Scientist: The target is ferrous iron transport protein A from Synechococcaceae, with this sequence: MNLADAPLDQPLELLSLPSRPSLGNRLRAMGVKPGCHLVVVRRGRPGGILHLRMGLLDFMLRRGDAAQMEALPLSPTPGEDPPGTGGRPSPRPG

The starting nanobody, numbered sequentially along its chain, is: QVQLQESGGGLVQPGGSLRLSCAASGFTSDEPTSSWVRQAPGEGREWVSDIEVDSGDIFYADSVKGRFTIARDNVKNTLYLLMDSLKSDDTAVYYCARARWIGGGDVAVDLHWGQGTQVTVSS

A model of the two together, with the target as the first chain:
Amino acid sequence: MNLADAPLDQPLELLSLPSRPSLGNRLRAMGVKPGCHLVVVRRGRPGGILHLRMGLLDFMLRRGDAAQMEALPLSPTPGEDPPGTGGRPSPRPG
Amino acid sequence: QVQLQESGGGLVQPGGSLRLSCAASGFTSDEPTSSWVRQAPGEGREWVSDIEVDSGDIFYADSVKGRFTIARDNVKNTLYLLMDSLKSDDTAVYYCARARWIGGGDVAVDLHWGQGTQVTVSS
């Protein structure tokens, strides 16, 4: 899913950055890169602002730029596990 | 240089009200949001409320929704937080925070806040 439409307060893993190189490079310099974990804190109206949190870092993007950033939920919804993509280790005991 | 000065905190009883103010100097008006953030002893920062400057959209944390009201005076460059129906859980240092657009308006980061104003709610 893209970040601009992602559920609020749900932990996400980022998969991609915006295509514009200056923005992508700026996000990488902040530690915002594929594999990082984000939460959408607040969402404005279309054309507005998306507020994101990565650990202790709070930052904001325009929703149009966030729409180019793909992410996956870290806590899968029912039926989200892809069949046959078994590279994942056994779940932690507990 | 940007300076933020919070004021209006104090000691109140549960159910009481306070109005916090944050005056800014040296700040340009190129900001995406103006925010109130609070931190209780031994806890992390909580974003309490903000106003998105371009749209006027307002955010409230669920813990304060219906009780707190944020307002911004662009002429005075002052941010307000009106707090009603205060509870002991609202005890914290309250900071205003203002992010600035960087990279030609692509990303905003949380760059500046003041020394804070103490709010204590106790009987």
């Amino acid at each position: 899913m893209n970040l601009a439409d992602a559920p609020l307060d749900q932990p996400l893993e980022l998969l991609s950055l915006p295509s514009r190189p200056s923005l992508g490079n700026r996000l990488r310099a902040m530690g915002v890169k594929p594999g990082c974990h984000l939460v959408v804190v607040r969402r404005g109206r279309p054309g507005g602002i998306l507020h994101l949190r990565m650990g202790l870092l709070d930052f904001m993007l325009r929703r149009g730029d966030a729409a180019q950033m793909e992410a996956l939920p870290l806590s899968p919804t029912p039926g989200e596990d892809p069949p046959g993509t078994g590279g994942r280790p056994s779940p932690r005991p507990g | 240089q940007v300076q933020l000065q919070e004021s209006g905190g104090g000691l109140v009883q549960p159910g009481g009200s306070l109005r916090l103010s944050c005056a800014a100097s040296g700040f340009t008006s190129d900001e995406p949001t103006s925010s109130w953030v609070r931190q209780a002893p031994g806890e992390g920062r909580e974003w309490v409320s903000d106003i998105e400057v371009d749209s006027g959209d307002i955010f409230y944390a669920d813990s304060v929704k219906g009780r707190f009201t944020i307002a911004r005076d662009n002429v005075k460059n002052t941010l307000y937080l009106l707090m009603d129906s205060l509870k002991s859980d609202d005890t914290a240092v309250y900071y205003c925070a203002r992010a600035r657009w960087i990279g030609g308006g692509d990303v905003a980061v949380d760059l500046h806040w003041g020394q804070g104003t103490q709010v204590t709610v106790s009987s």

Colleague: Every structure and every effect on binding here is a computational prediction, not a measurement.

Scientist: The first round puts G103Q and V107W into the binder's CDR3. G103 grazes target R26, while V107 nestles among target R26, M30, F59 and L61. Would you expect these mutations to destabilise the complex?

Colleague: Yes, it is likely destabilised, and no reliable pose emerges. Tryptophan may be too large for valine's niche, though the glutamine could contribute.

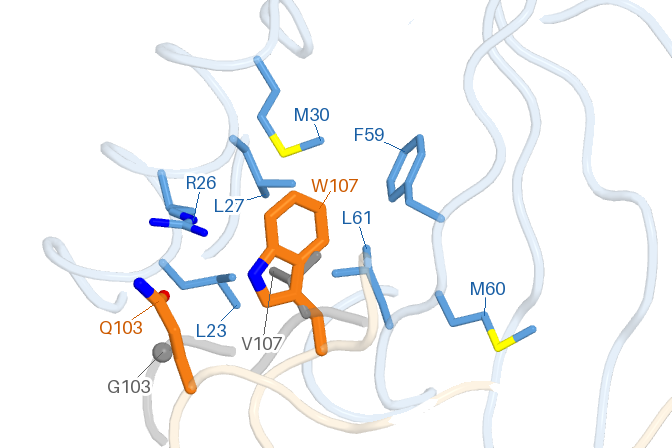
V107W and G103Q near target R26, M30, F59 and L61, with old side chains gray, new ones orange and target residues blue. The close-ups each come from a single predicted structure, whose polar contacts are dashed; the discussion ignores those that don't recur across predictions.

Scientist: In CDR2, D57 lies against target R45 and hydrogen-bonds to its backbone; in CDR3, D110 hardly reaches target D58. How would D57N with D110Y change the interaction?

Colleague: They are predicted to strengthen it, and both enter the running best. N57 loses the hydrogen bond, but Y110 rests on target D58 and M60. Replacing an acid near another acid with a ring that covers surface plausibly helps, although neither mutation is isolated.

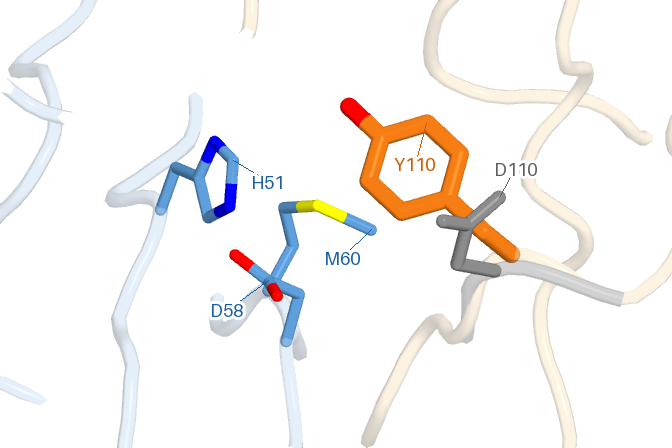
D110Y beside target H51, D58 and M60, with the old binder overlaid on the new pose.

Scientist: T33 in CDR1 skims target R42 and I49, and N57 leans on target R45. How do T33Y and N57D change affinity?

Colleague: Predicted affinity is about unchanged, so neither is kept. Y33 meets target I49 and M60, and D57 forms a salt bridge with target R45. These added contacts don't explain the flat result.

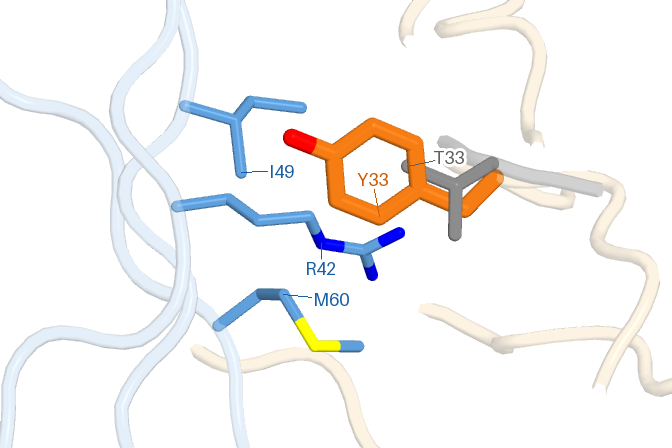
T33Y with target R42, I49 and M60.

Scientist: E52 in CDR2 contacts target I49, and A99 in CDR3 brushes target M60. E52A with A99F: good idea or bad idea for binding?

Colleague: Bad idea by the prediction; binding drops. F99 reaches target I49 and M60, but A52 holds no lasting contact. The ring may not make up for the missing glutamate.

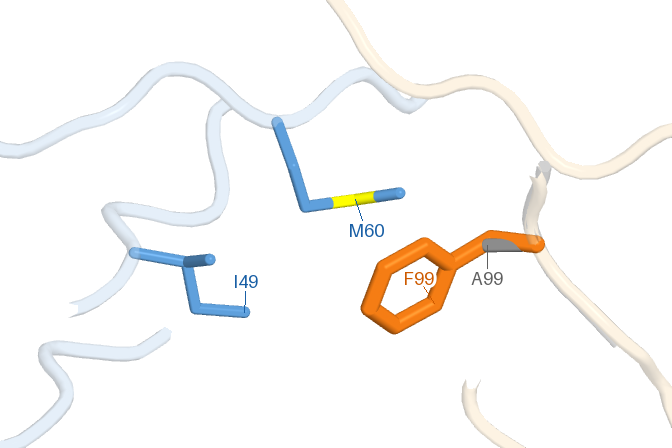
A99F with target I49 and M60.

Scientist: Binder F59 sits against target R42, and Y110 against target D58 and M60. Gain, loss or no change from F59Y with Y110N?

Colleague: A predicted loss. Y59 preserves the contact with target R42, whereas N110 only skims target M60, so losing the ring at 110 is the likelier cause.

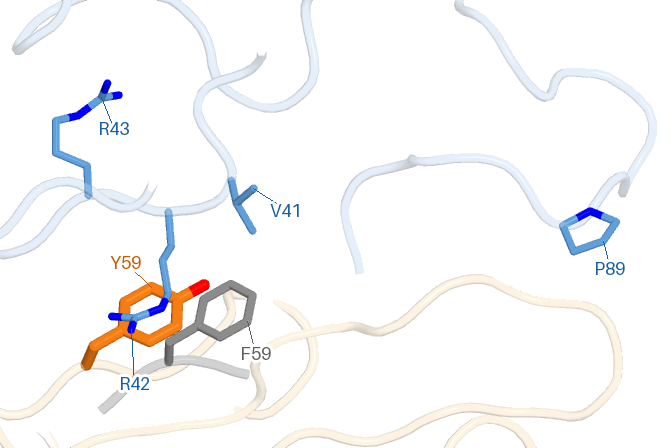
F59Y with target V41, R42 and R43.

Scientist: D106 in CDR3 forms a salt bridge with target R20 and touches target L23, though near the target's acidic D65. Y110 covers target D58 and M60. Do D106G and Y110D make the binder stick better?

Colleague: No, modelled binding is worse. G106 makes only glancing contacts, and D110 none that persist. Giving up both the salt bridge and the aromatic contact probably outweighs any relief from repulsion by target D65.

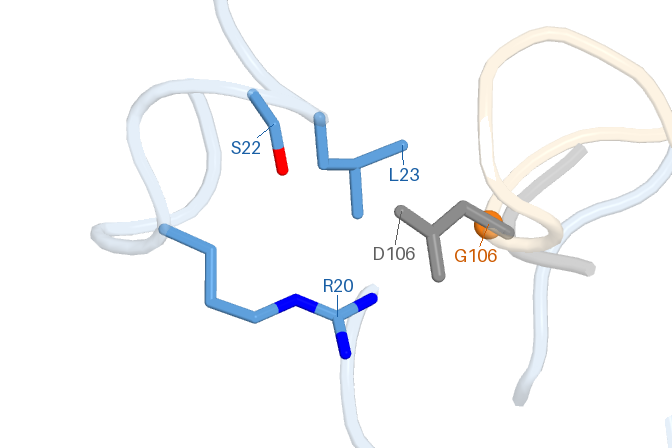
D106G with target R20, S22 and L23.

Scientist: Binder F59 rests on target R42, while I102 in CDR3 just reaches target R26. Would you expect F59A with I102W to destabilise the complex?

Colleague: Yes, that is the prediction. W102 settles against target R26 and M30, but A59 nearly loses target R42. An aromatic face against that arginine may be worth more than the added CDR3 contact.

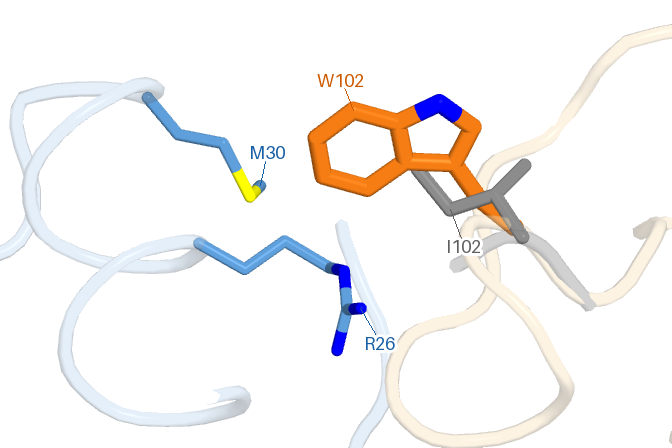
I102W with target R26 and M30.

Scientist: D50 in CDR2 presses against target R42 and pairs with its charge; G103 grazes target R26. How would D50E with G103R change the interaction?

Colleague: They are expected to leave it much the same, and the running best stands. E50 keeps the salt bridge, suggesting either acid can serve. R103 gains a backbone hydrogen bond with target R26 but brings two positive charges together, which may cancel the benefit.

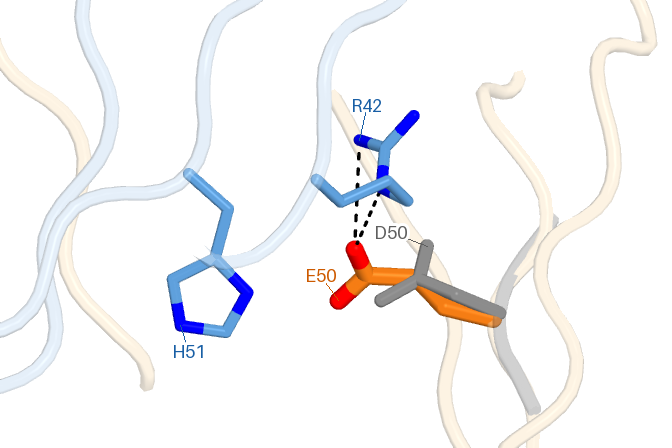
D50E with target R42 and H51.

Scientist: V107 sits among target R26, M30, F59 and L61, and V109 lightly touches target M30, D58, F59 and M60. How do V107F and V109N change affinity?

Colleague: Predicted affinity falls sharply, and the binder cannot be placed with confidence. As in the first round, an aromatic at 107 may overfill the site, though polar N109 could also suit this largely hydrophobic patch poorly.

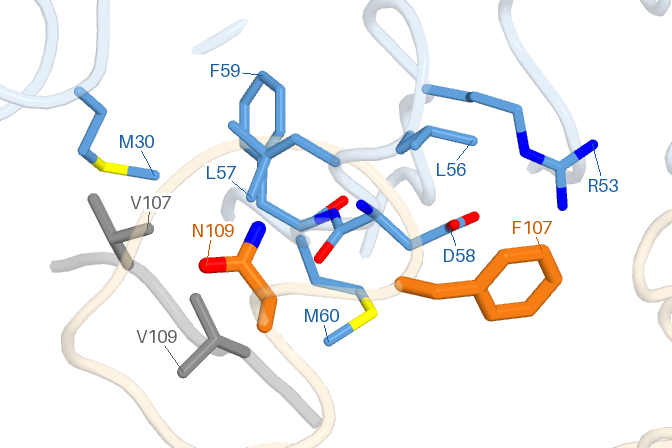
V107F and V109N overlaid on the earlier design's pose, near target M30, D58, F59 and M60.

Scientist: Back to binder F59 on target R42, and I102 at the edge of target R26. F59D with I102G: good idea or bad?

Colleague: Bad; computed binding drops steeply. D59 only brushes target G44 and R45, G102 has no stable contact, and binder V107 loses target F59. An acid apparently cannot stand in for the ring even near arginines, although glycine may also loosen CDR3.

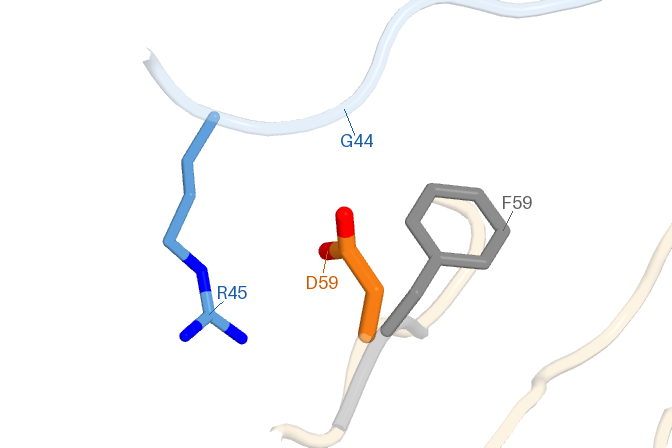
F59D near target G44 and R45, with the old binder overlaid on the new pose.

Scientist: S55 in CDR2 skims target R45. A108 in CDR3 lies against target M60, their backbones hydrogen-bonded. Gain, loss or no change from S55D with A108N?

Colleague: A loss is predicted. D55 finds no steady partner. N108 keeps both interactions, but the pose shifts and binder W101 leaves target I49, perhaps because asparagine needs more room.

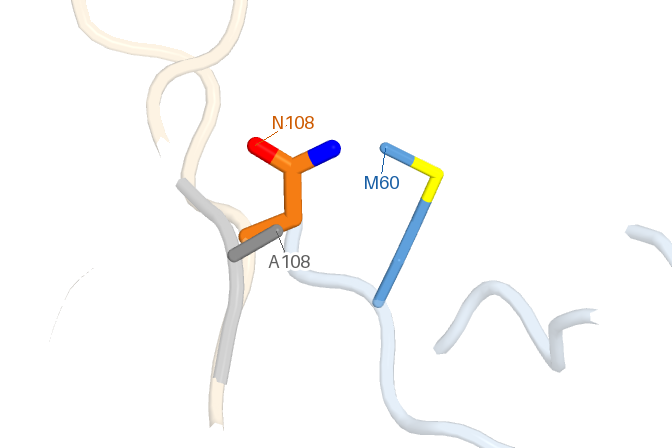
A108N with target M60.

Scientist: N57 leans on target R45, and Y110 on target D58 and M60. Does N57D with Y110E make the binder stick better?

Colleague: No, binding is expected to worsen. D57 adds a salt bridge and a hydrogen bond to target R45, yet E110 scarcely reaches target H51, D58 and M60. Losing the tyrosine again seems costly.

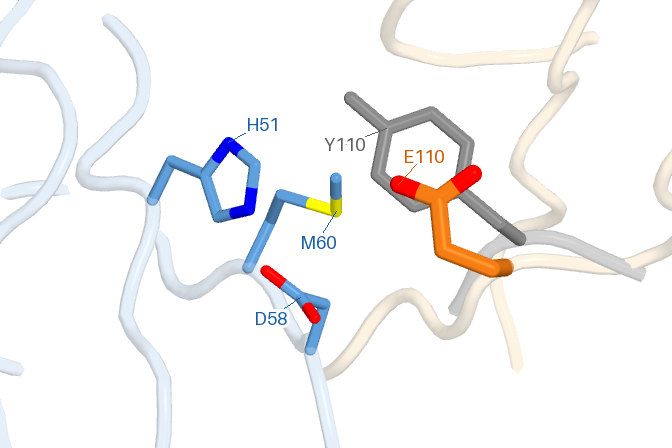
Y110E with target H51, D58 and M60.

Scientist: W101 in CDR3 lies across target I49 and R62, while V109 skirts target M30, D58, F59 and M60. Would you expect W101E with V109F to destabilise the complex?

Colleague: Yes, severely in the prediction, leaving no trustworthy pose. Removing tryptophan's broad surface and crowding position 109 are both plausible causes.

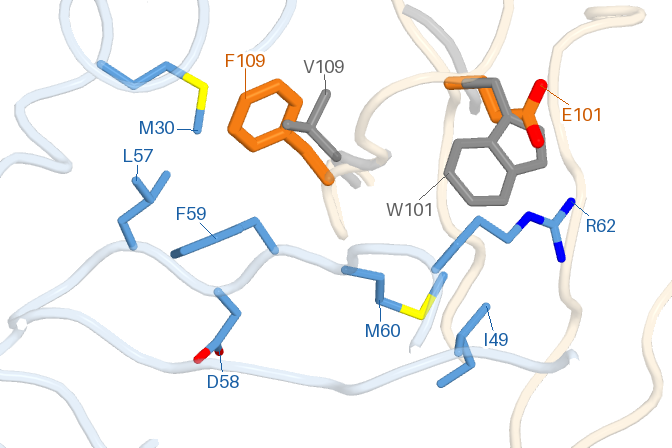
V109F and W101E with target M30, I49, F59, M60 and R62.

Scientist: N57 contacts target R45, and A108 holds target M60 by backbone and side chain. How would N57G with A108F change the interaction?

Colleague: They are predicted to weaken it greatly. G57 almost loses target R45. F108 keeps the backbone bond and reaches target I49, which binder W101 loses. That echoes A108N, suggesting larger residues here displace the tryptophan. A new salt bridge from binder D54 to target R62 apparently cannot compensate.

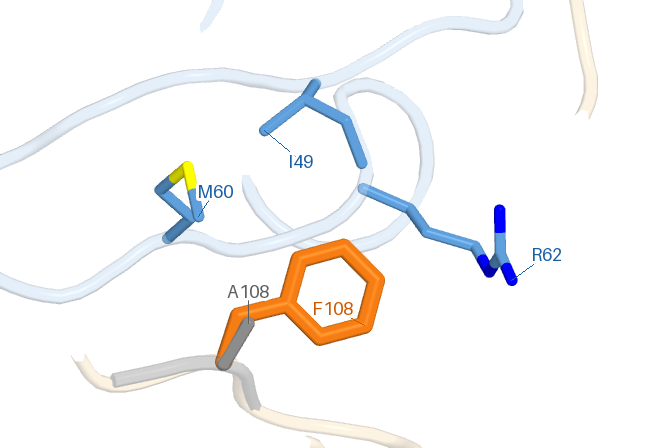
A108F with target I49, M60 and R62.

Scientist: E52 touches target I49, and D106 pairs with target R20 while resting on target L23. How do E52M and D106I change affinity?

Colleague: They lower predicted affinity considerably. M52 and I106 retain the contacts with target I49 and L23, but the salt bridge disappears and binder A108 no longer nestles against target M60. Hydrophobic contact alone seems a poor substitute for these acids.

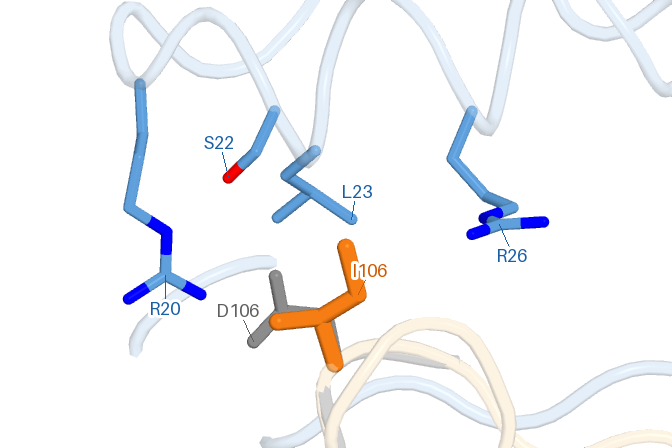
D106I with target R20, S22, L23 and R26.

Scientist: W101 covers target I49 and R62, and D106 engages target R20 and L23. W101E with D106Q: good idea or bad?

Colleague: Bad; modelled binding drops. E101 makes no lasting contact, even with target R62. Q106 stays on target L23 and hydrogen-bonds to target S22, but lacks the salt bridge. Both losses may matter.

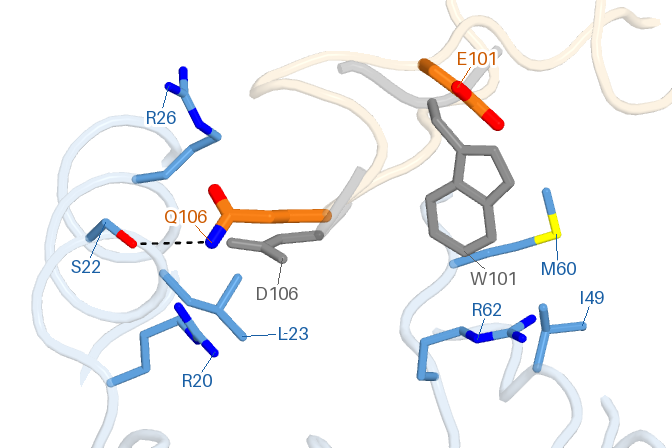
D106Q and W101E with target R20, S22, L23, I49 and R62.

Scientist: In the running best, P32 in CDR1 has no consistent target contact, and N57 leans on target R45. Gain, loss or no change from P32A with N57D?

Colleague: A large predicted gain, and both join the running best. D57 forms a salt bridge with target R45, while A32 just grazes target I49. Framework residue W47 trades target D58 for target V41 and R42, and binder E52 also reaches that arginine. N57D brings no net gain in its earlier pairings, so removing proline may let the binder settle better, but neither mutation is tested alone.

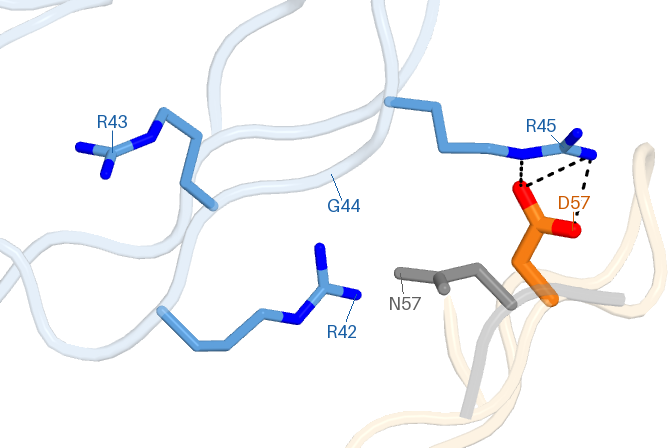
N57D with target R42, R43, G44 and R45.

Scientist: E52 now lies against target R42 and I49, with a salt bridge to the former and a hydrogen bond to the latter's backbone. A108 still holds target M60. Do E52T and A108S make the binder stick better?

Colleague: No, predicted binding is much worse. T52 keeps no steady contact, and S108 retains only the backbone bond. Threonine probably lacks the necessary reach and charge, and serine may suit methionine less well than alanine does.

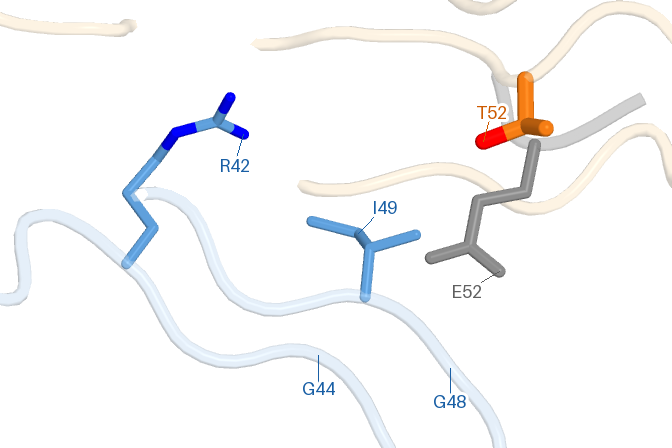
E52T with target R42, G44, G48 and I49.

Scientist: Which design is best overall?

Colleague: The one carrying P32A and D110Y, with position 57 back to its original aspartate. It is predicted to bind far better than the start, with a confidently modelled interface: QVQLQESGGGLVQPGGSLRLSCAASGFTSDEATSSWVRQAPGEGREWVSDIEVDSGDIFYADSVKGRFTIARDNVKNTLYLLMDSLKSDDTAVYYCARARWIGGGDVAVYLHWGQGTQVTVSS

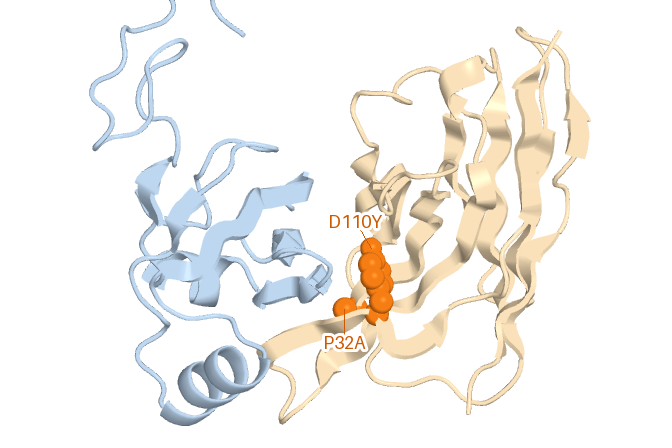
The final complex, with the target pale blue, the binder pale orange and side chains differing from the start as orange spheres.

Scientist: What does this target want from a binder?

Colleague: The predictions favor acids facing its arginines: binder D50 and E52 at target R42, D57 at target R45, and D106 at target R20. They also favor aromatics alongside: binder W47 and F59 against target R42, W101 across target I49 and R62, and Y110 over target H51, D58 and M60.

Elsewhere, they favor small residues: valine at binder 107 among target M30, F59 and L61, alanine at 108 with its backbone bonded to target M60, and alanine at 32. Because the mutations come in pairs, these individual preferences are inferences. They argue against enlarging 107 or 108, removing the acids at 52 or 106, or trading the rings at 59, 101 or 110 for small or acidic side chains.